# Antibody side chains at the surface of a lupin S-protein homolog

The target was an S-protein homolog from Lupinus. Its binding site ran across several strands, a loop and the C-terminal tail, and the binder was an antibody Fv. All structures and binding effects described here were predicted by computer; none was measured in a laboratory.

Target sequence: MTTVYYIALFLVLACTFSNTINAAPGEVKIGLQTIIPTTGLVHFSCDSGGRFDLNRNEVHDWTVPSDKIEHCFAVWNQTSCYFNAYDDSDKGHFAVHWIVEEVAFYRSQDDLLNWELRAQWGG

Starting Fv: VH: QVQLVQSGAEVKKPGSSVKVSCKASGGTDIFYLISWVRQAPGQGLEWMGGIYPIFGLANYAQKFQGRVTITADESTSTAYMELSSLRSEDTAVYYCARSDPEKMAMDFWGQGTLVTVSS VL: DIVMTQSPDSLAVSLGERATINCKSSQSLLNIVKGISFLAWYQQKPGQPPKLLIYWADTLESGVPDRFSGSGSGTDFTLTISSLQAEDVAVYYCQQFYKLPYTFGQGTKVEIK

Folding the sequences together gives this model.
């Protein structure tokens, strides 16, 4: 179950970030994708990223100042999640990648190969 | 400081509708969830529904589905609750309350609006 | 819906003594990643709106006296008033914020014995 999910995660992210543009000095690139298997929008509001809605497998890319925390709020399926899309744990990295699935939010820094569980629906 | 100011008390006949307003001001006027909670005389608190104004998304407790409509106008920082087909058991104080996006608990409450339904 | 059940329904406590209110949810309120249970406690005095006391099961809201404390995780939660004061006479409610609809407990009336 988890292994199959990670394989699908890697394949979709590799396709969506193939055209990554380097951020300017003092900025960090954030990419966020949902892979929730059910239909329906996931609604996001982020400090710099603004408001955006994602369908299954859609990606949103934006840049943030490297000296500010990027607070985000997400709503889906009668639940929500408050999370930091960029924070002090990301300092020194040029990109932060997020995958949002039906239980949890995973983050990778720079390389799309190392994923950490960073947030969970519920709240 | 965030303040929630509700519209005044109302007396209604059975079968009619009521629309209560809740205006947020002070601090940041952005709010992530505005809930409506009612309390019948001598009874406990009952969550009716809420809205995420930044997304325009409303959710209702099943008991009120079909009779309640919750809306928001982000430009005026005002939420509205409309309850239709009023019955005498709808006599209650109706509160609006704001949830902080991180705490999620209702940290600011309006003063309450008494709605009396009588013939 | 997540059902919230408080006990007792009413409680009489002598001034200066400890008051303990229990709240149980029909399912876990624990966000495992954050290590936070999405449970809040409110105080309501007659003719007033509810006032937030505790959020995240154990975190005291700003301006609330430190004689109030919350404990518990998952499904079982406790509100404690370490030394009851006259102004603490009220009805106390728990509420879950894990999943919509955000349901309340039935309330616990605290009185002076």
């Amino acid at each position: 179950m988890t292994t199959v999910y990670y394989i699908a995660l890697f394949l979709v992210l590799a396709c969506t970030f193939s055209n990554t543009i380097n951020a300017a000095p003092g900025e960090v690139k954030i990419g966020l994708q949902t892979i929730i298997p059910t239909t329906g929008l996931v609604h996001f509001s982020c400090d710099s990223g603004g408001r955006f809605d994602l369908n299954r497998n859609e990606v949103h890319d934006w840049t943030v100042p490297s000296d500010k925390i990027e607070h985000c709020f997400a709503v889906w399926n009668q639940t929500s999640c408050y999370f930091n899309a960029y924070d002090d744990s990301d300092k020194g990295h040029f990109a932060v990648h997020w995958i949002v699935e039906e239980v949890a939010f995973y983050r990778s820094q720079d390389d799309l190969l190392n994923w950490e569980l960073r947030a969970q629906w519920g709240g | 400081q965030v303040q929630l100011v509700q519209s005044g008390a109302e007396v209604k006949k059975p079968g009619s509708s009521v629309k209560v307003s809740c205006k947020a001001s002070g601090g940041t006027d952005i709010f992530y969830l505005i809930s409506w909670v009612r309390q019948a005389p001598g009874q406990g608190l009952e969550w009716m529904g809420g809205i995420y104004p930044i997304f325009g998304l409303a959710n209702y407790a099943q008991k009120f589905q079909g009779r309640v409509t919750i809306t928001a106008d982000e430009s005026t920082s005002t939420a509205y609750m409309e309850l239709s087909s009023l019955r005498s058991e709808d006599t209650a104080v109706y509160y609006c309350a704001r949830s902080d996006p991180e705490k999620m608990a209702m940290d600011f409450w309006g003063q309450g609006t008494l709605v009396t339904v009588s013939s | 819906d997540i059902v919230m059940t408080q006990s007792p329904d009413s409680l009489a406590v002598s001034l200066g003594e400890r008051a303990t209110i229990n709240c149980k949810s029909s399912q876990s309120l624990l966000n495992i990643v954050k290590g936070i249970s999405f449970l809040a406690w409110y105080q309501q005095k007659p003719g007033q709106p509810p006032k937030l006391l505790i959020y995240w099961a154990d975190t005291l809201e700003s301006g609330v006296p430190d004689r109030f404390s919350g404990s518990g995780s998952g499904t079982d939660f406790t509100l404690t008033i370490s030394s009851l004061q006259a102004e603490d006479v009220a009805v106390y409610y728990c509420q879950q914020f894990y999943k919509l609809p955000y349901t309340f407990g039935q309330g616990t009336k605290v009185e002076i014995k």

Numbering is sequential along each chain. Antibody residues are marked heavy or light, and unmarked residues belong to the target.

At the start, CDR-H2 covered a strand surface formed by His43, Phe44, Ser45, Phe73 and Val75, and also reached Arg51. CDR-H3 touched Phe73 and Tyr82. The light chain lay along Leu117 to Gln120, the tail residues Gly122 and Gly123, and Gln78 in the loop.

## The strand surface and the loop

Variant 1 placed tyrosine in place of heavy Leu57, which rested on His43, and phenylalanine in place of light Tyr98, which touched Gly122 and shared a backbone hydrogen bond with Gly123. The pair was predicted to be severely damaging relative to the start. No reliable binding arrangement emerged, so contacts could not explain the loss.

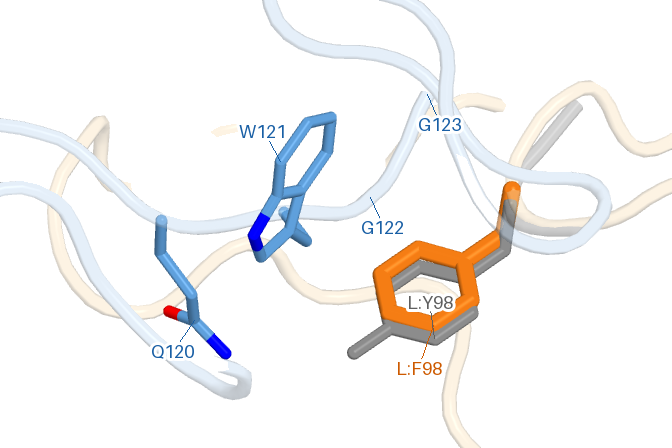
Phenylalanine in place of light Tyr98 near Gln120 to Gly123, with the old side chain gray, the new one orange and target residues blue. The close-ups each come from a single predicted structure, whose polar contacts are dashed; the text follows the consensus of the predictions, so the two can differ.

Variant 2 had isoleucine in place of heavy Tyr32, which grazed Phe73, and tyrosine in place of heavy Phe55, which lay against His43, Phe44, Ser45, Phe73 and Val75. The modelled interaction got much weaker. The complex could not be placed with confidence. An added hydroxyl may have been hard to bury at heavy position 55, but neither swap was tested alone.

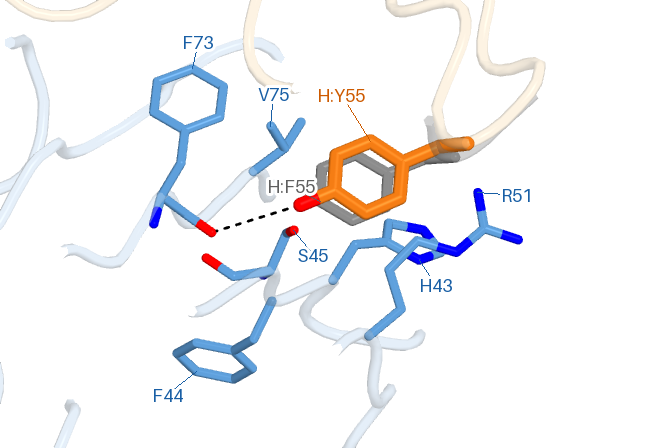
Tyrosine in place of heavy Phe55, among His43, Phe44, Ser45, Phe73 and Val75.

Variant 3 carried arginine in place of light Lys99, which only brushed Gln78. This swap was predicted to be beneficial, and the variant became the running best. The arginine hydrogen-bonded to the Asn77 backbone, the light Tyr98 backbone gained a bond to Thr79, and heavy Pro101 reached Tyr82. With its long reach and several hydrogen-bond donors, arginine probably anchored the target loop better than lysine.

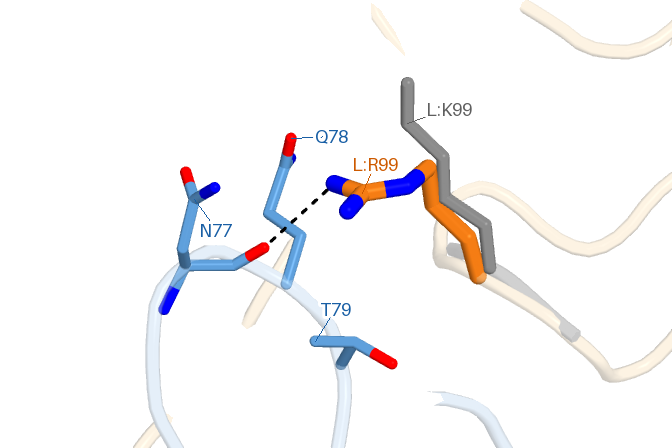
Arginine in place of light Lys99, beside Asn77, Gln78 and Thr79.

## Around the C-terminal tail

Variant 4 combined phenylalanine in place of heavy Tyr32, now against Phe73, with aspartate in place of light Tyr98, which contacted Thr79, Gln120, Gly122 and Gly123. It was predicted to bind more tightly, and both swaps were carried forward. Heavy Phe32 stayed on Phe73, light Asp98 kept only the backbone bonds to Thr79 and Gly123, and light Arg99 settled against Thr79. The ring at light position 98 thus seemed dispensable, although either swap could have supplied the gain.

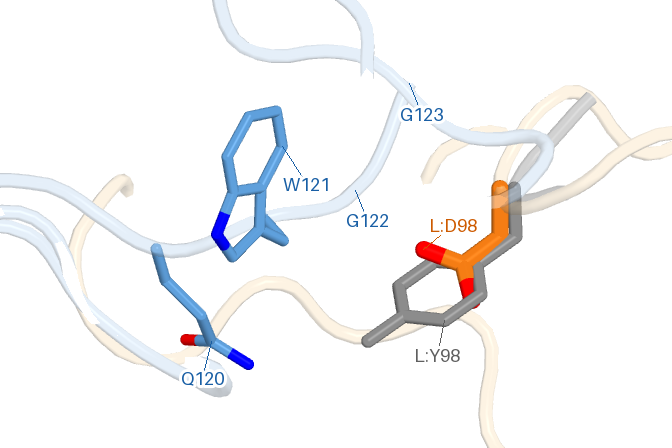
Aspartate in place of light Tyr98, near Gln120 to Gly123.

Variant 5 introduced glutamate in place of heavy Ile54, which leaned on Arg51 and bonded to it through the backbone, and tyrosine in place of light Phe38, which covered Gly122 and Gly123. The pair was predicted to be neutral and was not kept. Glutamate added a hydrogen bond to Ser45 and tyrosine one to the Gly122 backbone, but the salt bridge from heavy framework Glu74 to Arg51 disappeared. These changes may have cancelled out.

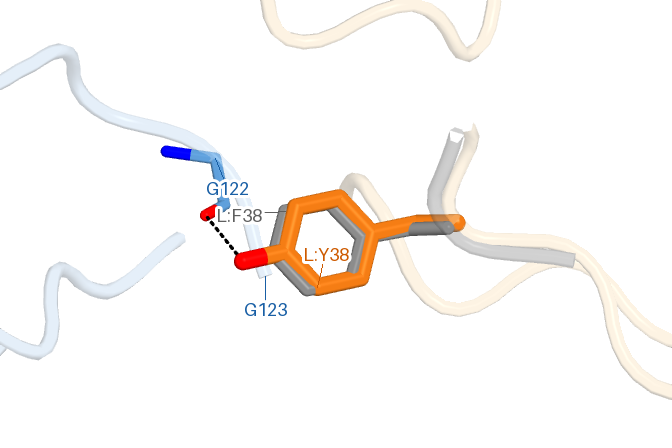
Tyrosine in place of light Phe38, beside Gly122 and Gly123.

In variant 6, glutamate stood in place of light Phe97, which skimmed Gly123, and serine in place of light Asp98, whose backbone held Thr79 and Gly123. The modelled interaction got weaker. Glutamate found no lasting partner, serine lost both backbone bonds, and light Arg99 left Thr79. CDR-L3 had probably loosened more than a new bond from light Lys34 to Gly123 could offset.

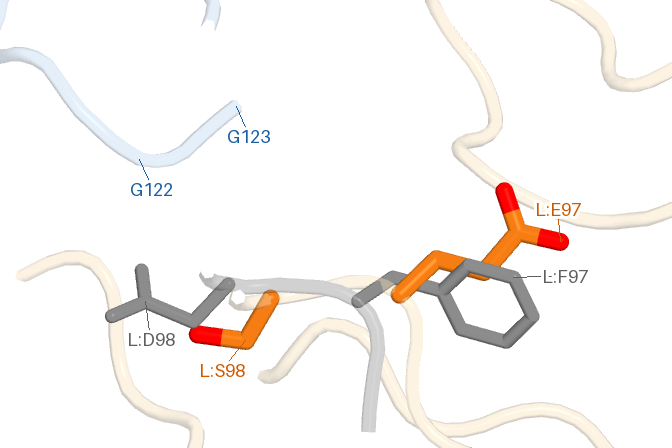
Serine in place of light Asp98 and glutamate in place of light Phe97, near Gly122 and Gly123.

## CDR-H2 over the strands

Variant 7 had isoleucine in place of heavy Tyr52, whose ring lay on Phe73 and Val75. This swap was predicted to be deleterious. Isoleucine scarcely reached either residue, and the heavy Glu74 salt bridge was lost. A shorter, branched side chain apparently could not cover this hydrophobic patch as the ring had.

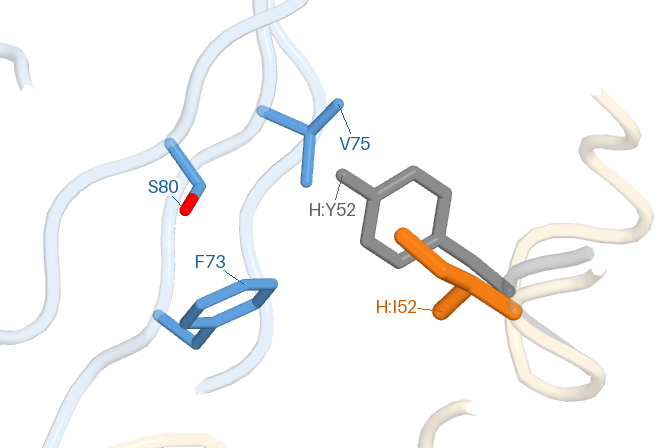
Isoleucine in place of heavy Tyr52, near Phe73, Val75 and Ser80.

Variant 8 set histidine in place of heavy Leu57, the neighbour of His43. It was predicted to bind far more weakly. Histidine kept His43, added Val75 and bonded to the Asn77 backbone, yet antibody backbone bonds to Arg51, Thr79 and Gln120 vanished. Accommodating the polar ring may have shifted both chains, trading distant contacts for local ones.

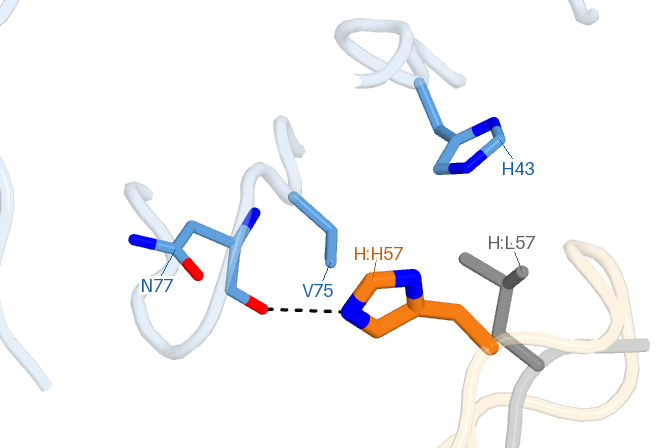
Histidine in place of heavy Leu57, with His43, Val75 and Asn77.

Variant 9 paired tyrosine in place of heavy Leu57, on His43, with serine in place of light Asp98, bonded to Thr79 and Gly123. The combination was predicted to be strongly deleterious. Tyrosine met Val75 instead of His43, serine retained only the Gly123 bond, and CDR-L1 lost contacts with Gln120. Serine may have contributed, but every variant with a ring at heavy position 57 fared much worse, suggesting a poor fit there.

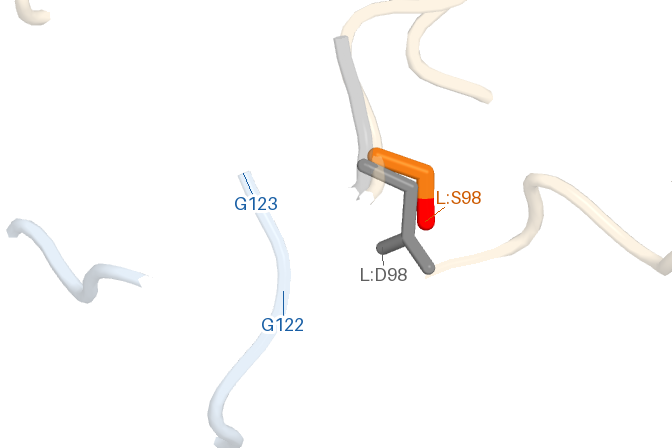
Serine in place of light Asp98, near Gly122 and Gly123.

Variant 10 contained tyrosine in place of heavy Ile54, next to Arg51, and asparagine in place of light Phe97, at the fringe of Gly123. The swaps were predicted to be tolerated without clear gain, so the running best stood. Tyrosine lay against Arg51 without the backbone bond, and asparagine remained marginal. Neither position seemed to require its original hydrophobic side chain.

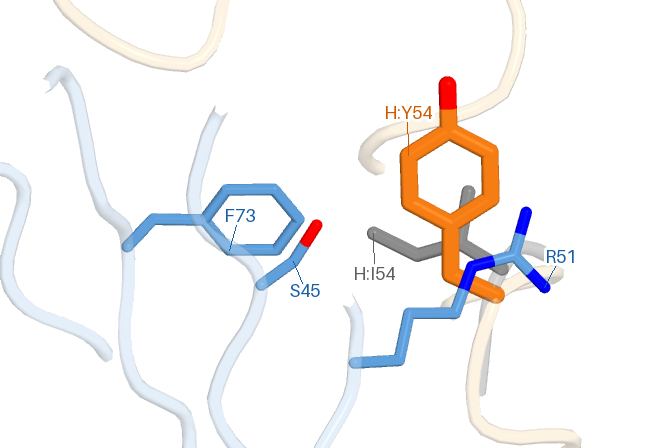
Tyrosine in place of heavy Ile54, near Ser45, Arg51 and Phe73.

## CDR-L3 between loop and tail

Variant 11 put phenylalanine in place of light Asp98, the backbone partner of Thr79 and Gly123, and proline in place of light Tyr102, which touched Gly123 and bonded to its backbone. Weaker binding was predicted. Phenylalanine gained Gly122 but lost Thr79, proline made no stable contact, and heavy Leu57 left His43. Proline lacks tyrosine's hydroxyl and restricts the backbone, so it may have disturbed CDR-L3, though its effect was not isolated.

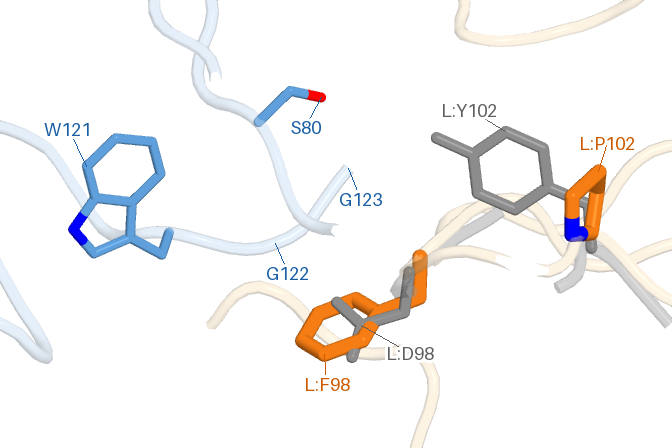
Phenylalanine in place of light Asp98 and proline in place of light Tyr102, near Ser80 and Trp121 to Gly123.

Variant 12 had tyrosine in place of light Phe97, in faint contact with Gly123, and valine in place of light Asp98, bonded to Thr79 and Gly123. The modelled interaction was essentially unchanged, and neither swap was kept. Tyrosine had no consistent contact, while valine touched Gly122 and preserved the Thr79 bond but not the Gly123 bond. Together with the serine and phenylalanine variants, this suggested that holding Thr79 mattered more than the negative charge.

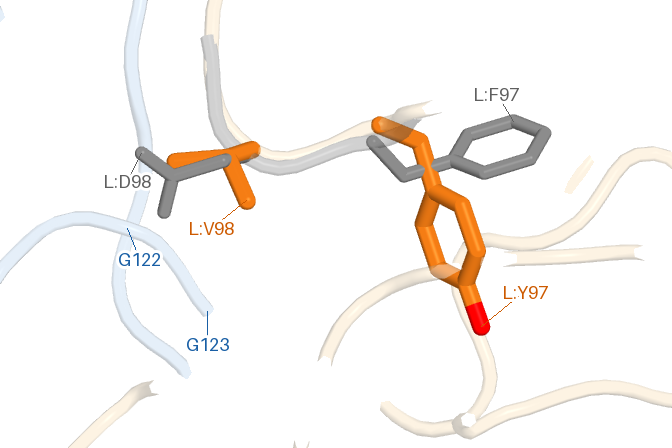
Valine in place of light Asp98 and tyrosine in place of light Phe97, beside Gly122 and Gly123.

## The patch at Ser45, Arg51 and Phe73

Variant 13 placed glutamine in place of heavy Ile54, which contacted Arg51, and aspartate in place of light Asn31, which touched Gln120 and bonded to its backbone. The pair was predicted to be advantageous and gave the new running best. Glutamine kept the Arg51 contacts, added side-chain hydrogen bonds to Ser45 and Arg51, and reached Phe73. Heavy Phe32 gained Ser80, and heavy Met104 gained Tyr82. Aspartate still touched Gln120, but CDR-L1 lost hydrogen bonds there. Glutamine's amide, both donor and acceptor, was therefore the likelier, though unproven, source of the gain.

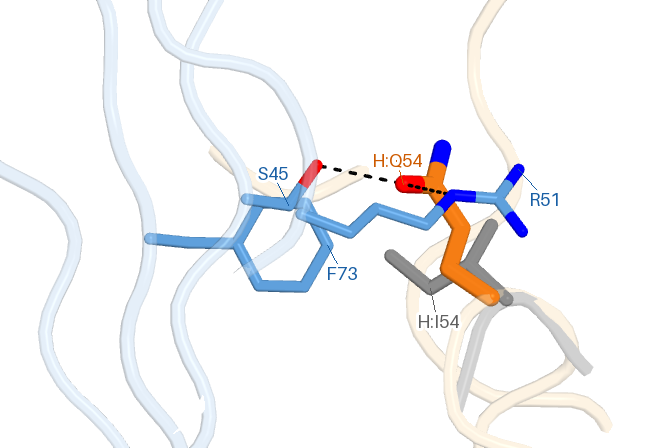
Glutamine in place of heavy Ile54, with Ser45, Arg51 and Phe73.

Variant 14 carried valine in place of heavy Phe55, which spanned His43, Phe44, Ser45, Phe73 and Val75. The modelled interaction became far weaker. Valine retained only His43 and Val75, while heavy Gln54 no longer lay against Arg51 and heavy Pro101 left Phe73. Despite gains elsewhere, valine was probably too small to fill the space at the centre of this patch.

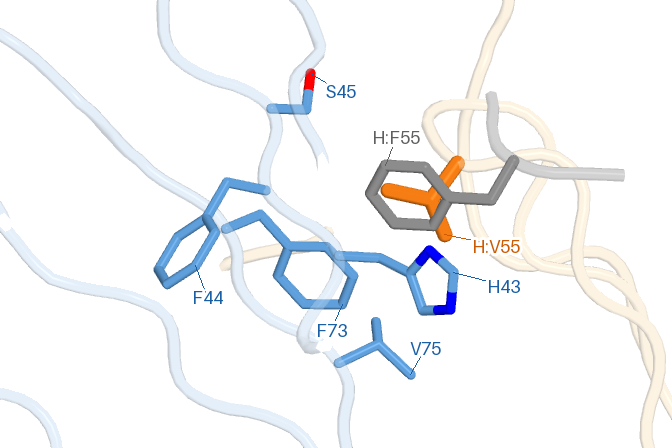
Valine in place of heavy Phe55, among His43, Phe44, Ser45, Phe73 and Val75.

Variant 15 restored isoleucine in place of heavy Gln54, which engaged Ser45, Arg51 and Phe73, and added phenylalanine in place of heavy Pro101, which sat on Phe73 and Tyr82. This was predicted to be damaging. Phenylalanine kept proline's partners, but isoleucine held only the backbone bond to Arg51. The heavy Glu74 salt bridge and the recently gained Ser80 and Tyr82 contacts also went. Losing the amide was a plausible cause, as was the added bulk.

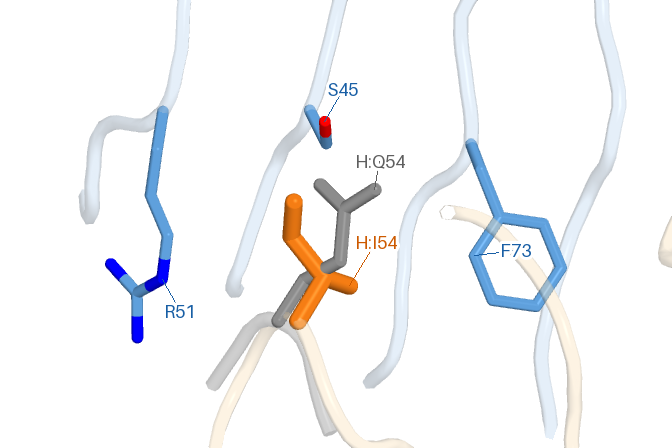
Isoleucine in place of heavy Gln54, near Ser45, Arg51 and Phe73.

Variant 16 combined leucine in place of heavy Asp29, which had no persistent target contact, with isoleucine in place of heavy Gln54, the partner of Ser45, Arg51 and Phe73. It was predicted to bind more weakly. Leucine likewise found no partner, isoleucine merely rested on Arg51, and heavy Phe32 and Glu74 lost their contacts. This again pointed to the amide, although an indirect effect of leucine remained possible.

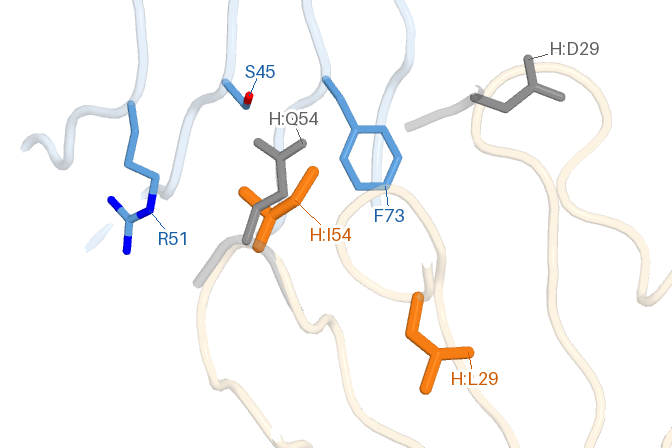
Isoleucine in place of heavy Gln54 and leucine in place of heavy Asp29, with Ser45, Arg51 and Phe73.

## The whole interface

Variant 13 was the best overall, carrying heavy Phe32 and Gln54 with light Asp31, Asp98 and Arg99. It was predicted to bind far more tightly than the start, and its interface was modelled with confidence.

Its sequence: VH: QVQLVQSGAEVKKPGSSVKVSCKASGGTDIFFLISWVRQAPGQGLEWMGGIYPQFGLANYAQKFQGRVTITADESTSTAYMELSSLRSEDTAVYYCARSDPEKMAMDFWGQGTLVTVSS VL: DIVMTQSPDSLAVSLGERATINCKSSQSLLDIVKGISFLAWYQQKPGQPPKLLIYWADTLESGVPDRFSGSGSGTDFTLTISSLQAEDVAVYYCQQFDRLPYTFGQGTKVEIK

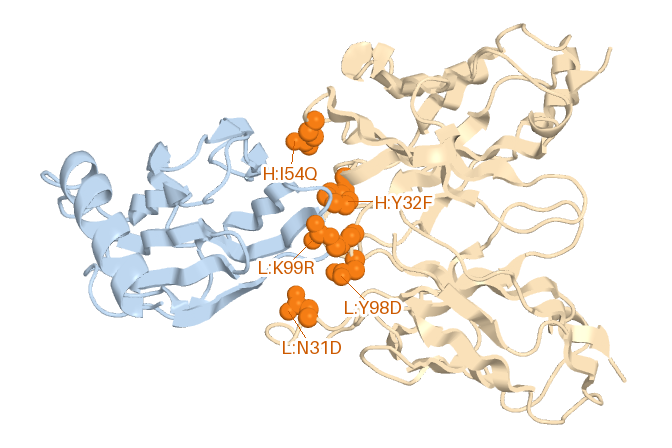
The final complex, with the target pale blue, the antibody pale orange and side chains that differ from the start as orange spheres.

On the strands, the predictions favored close hydrophobic cover of His43, Phe73 and Val75, supplied by phenylalanine at heavy position 55, an aromatic ring at heavy 52 and leucine at heavy 57. At the polar edges they favored long hydrogen-bonding side chains: arginine at light 99 for the Asn77 backbone and, judging only from paired swaps, glutamine at heavy 54 for Ser45 and Arg51. Light Val33 and Phe38 covered the last strand and the tail, and the CDR-L3 backbone held Gln78 and Thr79. Aspartate or valine at light 98 was compatible with the Thr79 bond.

The predictions argued against smaller, branched side chains at heavy 52 or 55, rings at heavy 57, and CDR-L3 swaps that released Thr79. Tyrosine at heavy 55 and proline at light 102 were also suspect, though neither was tested alone.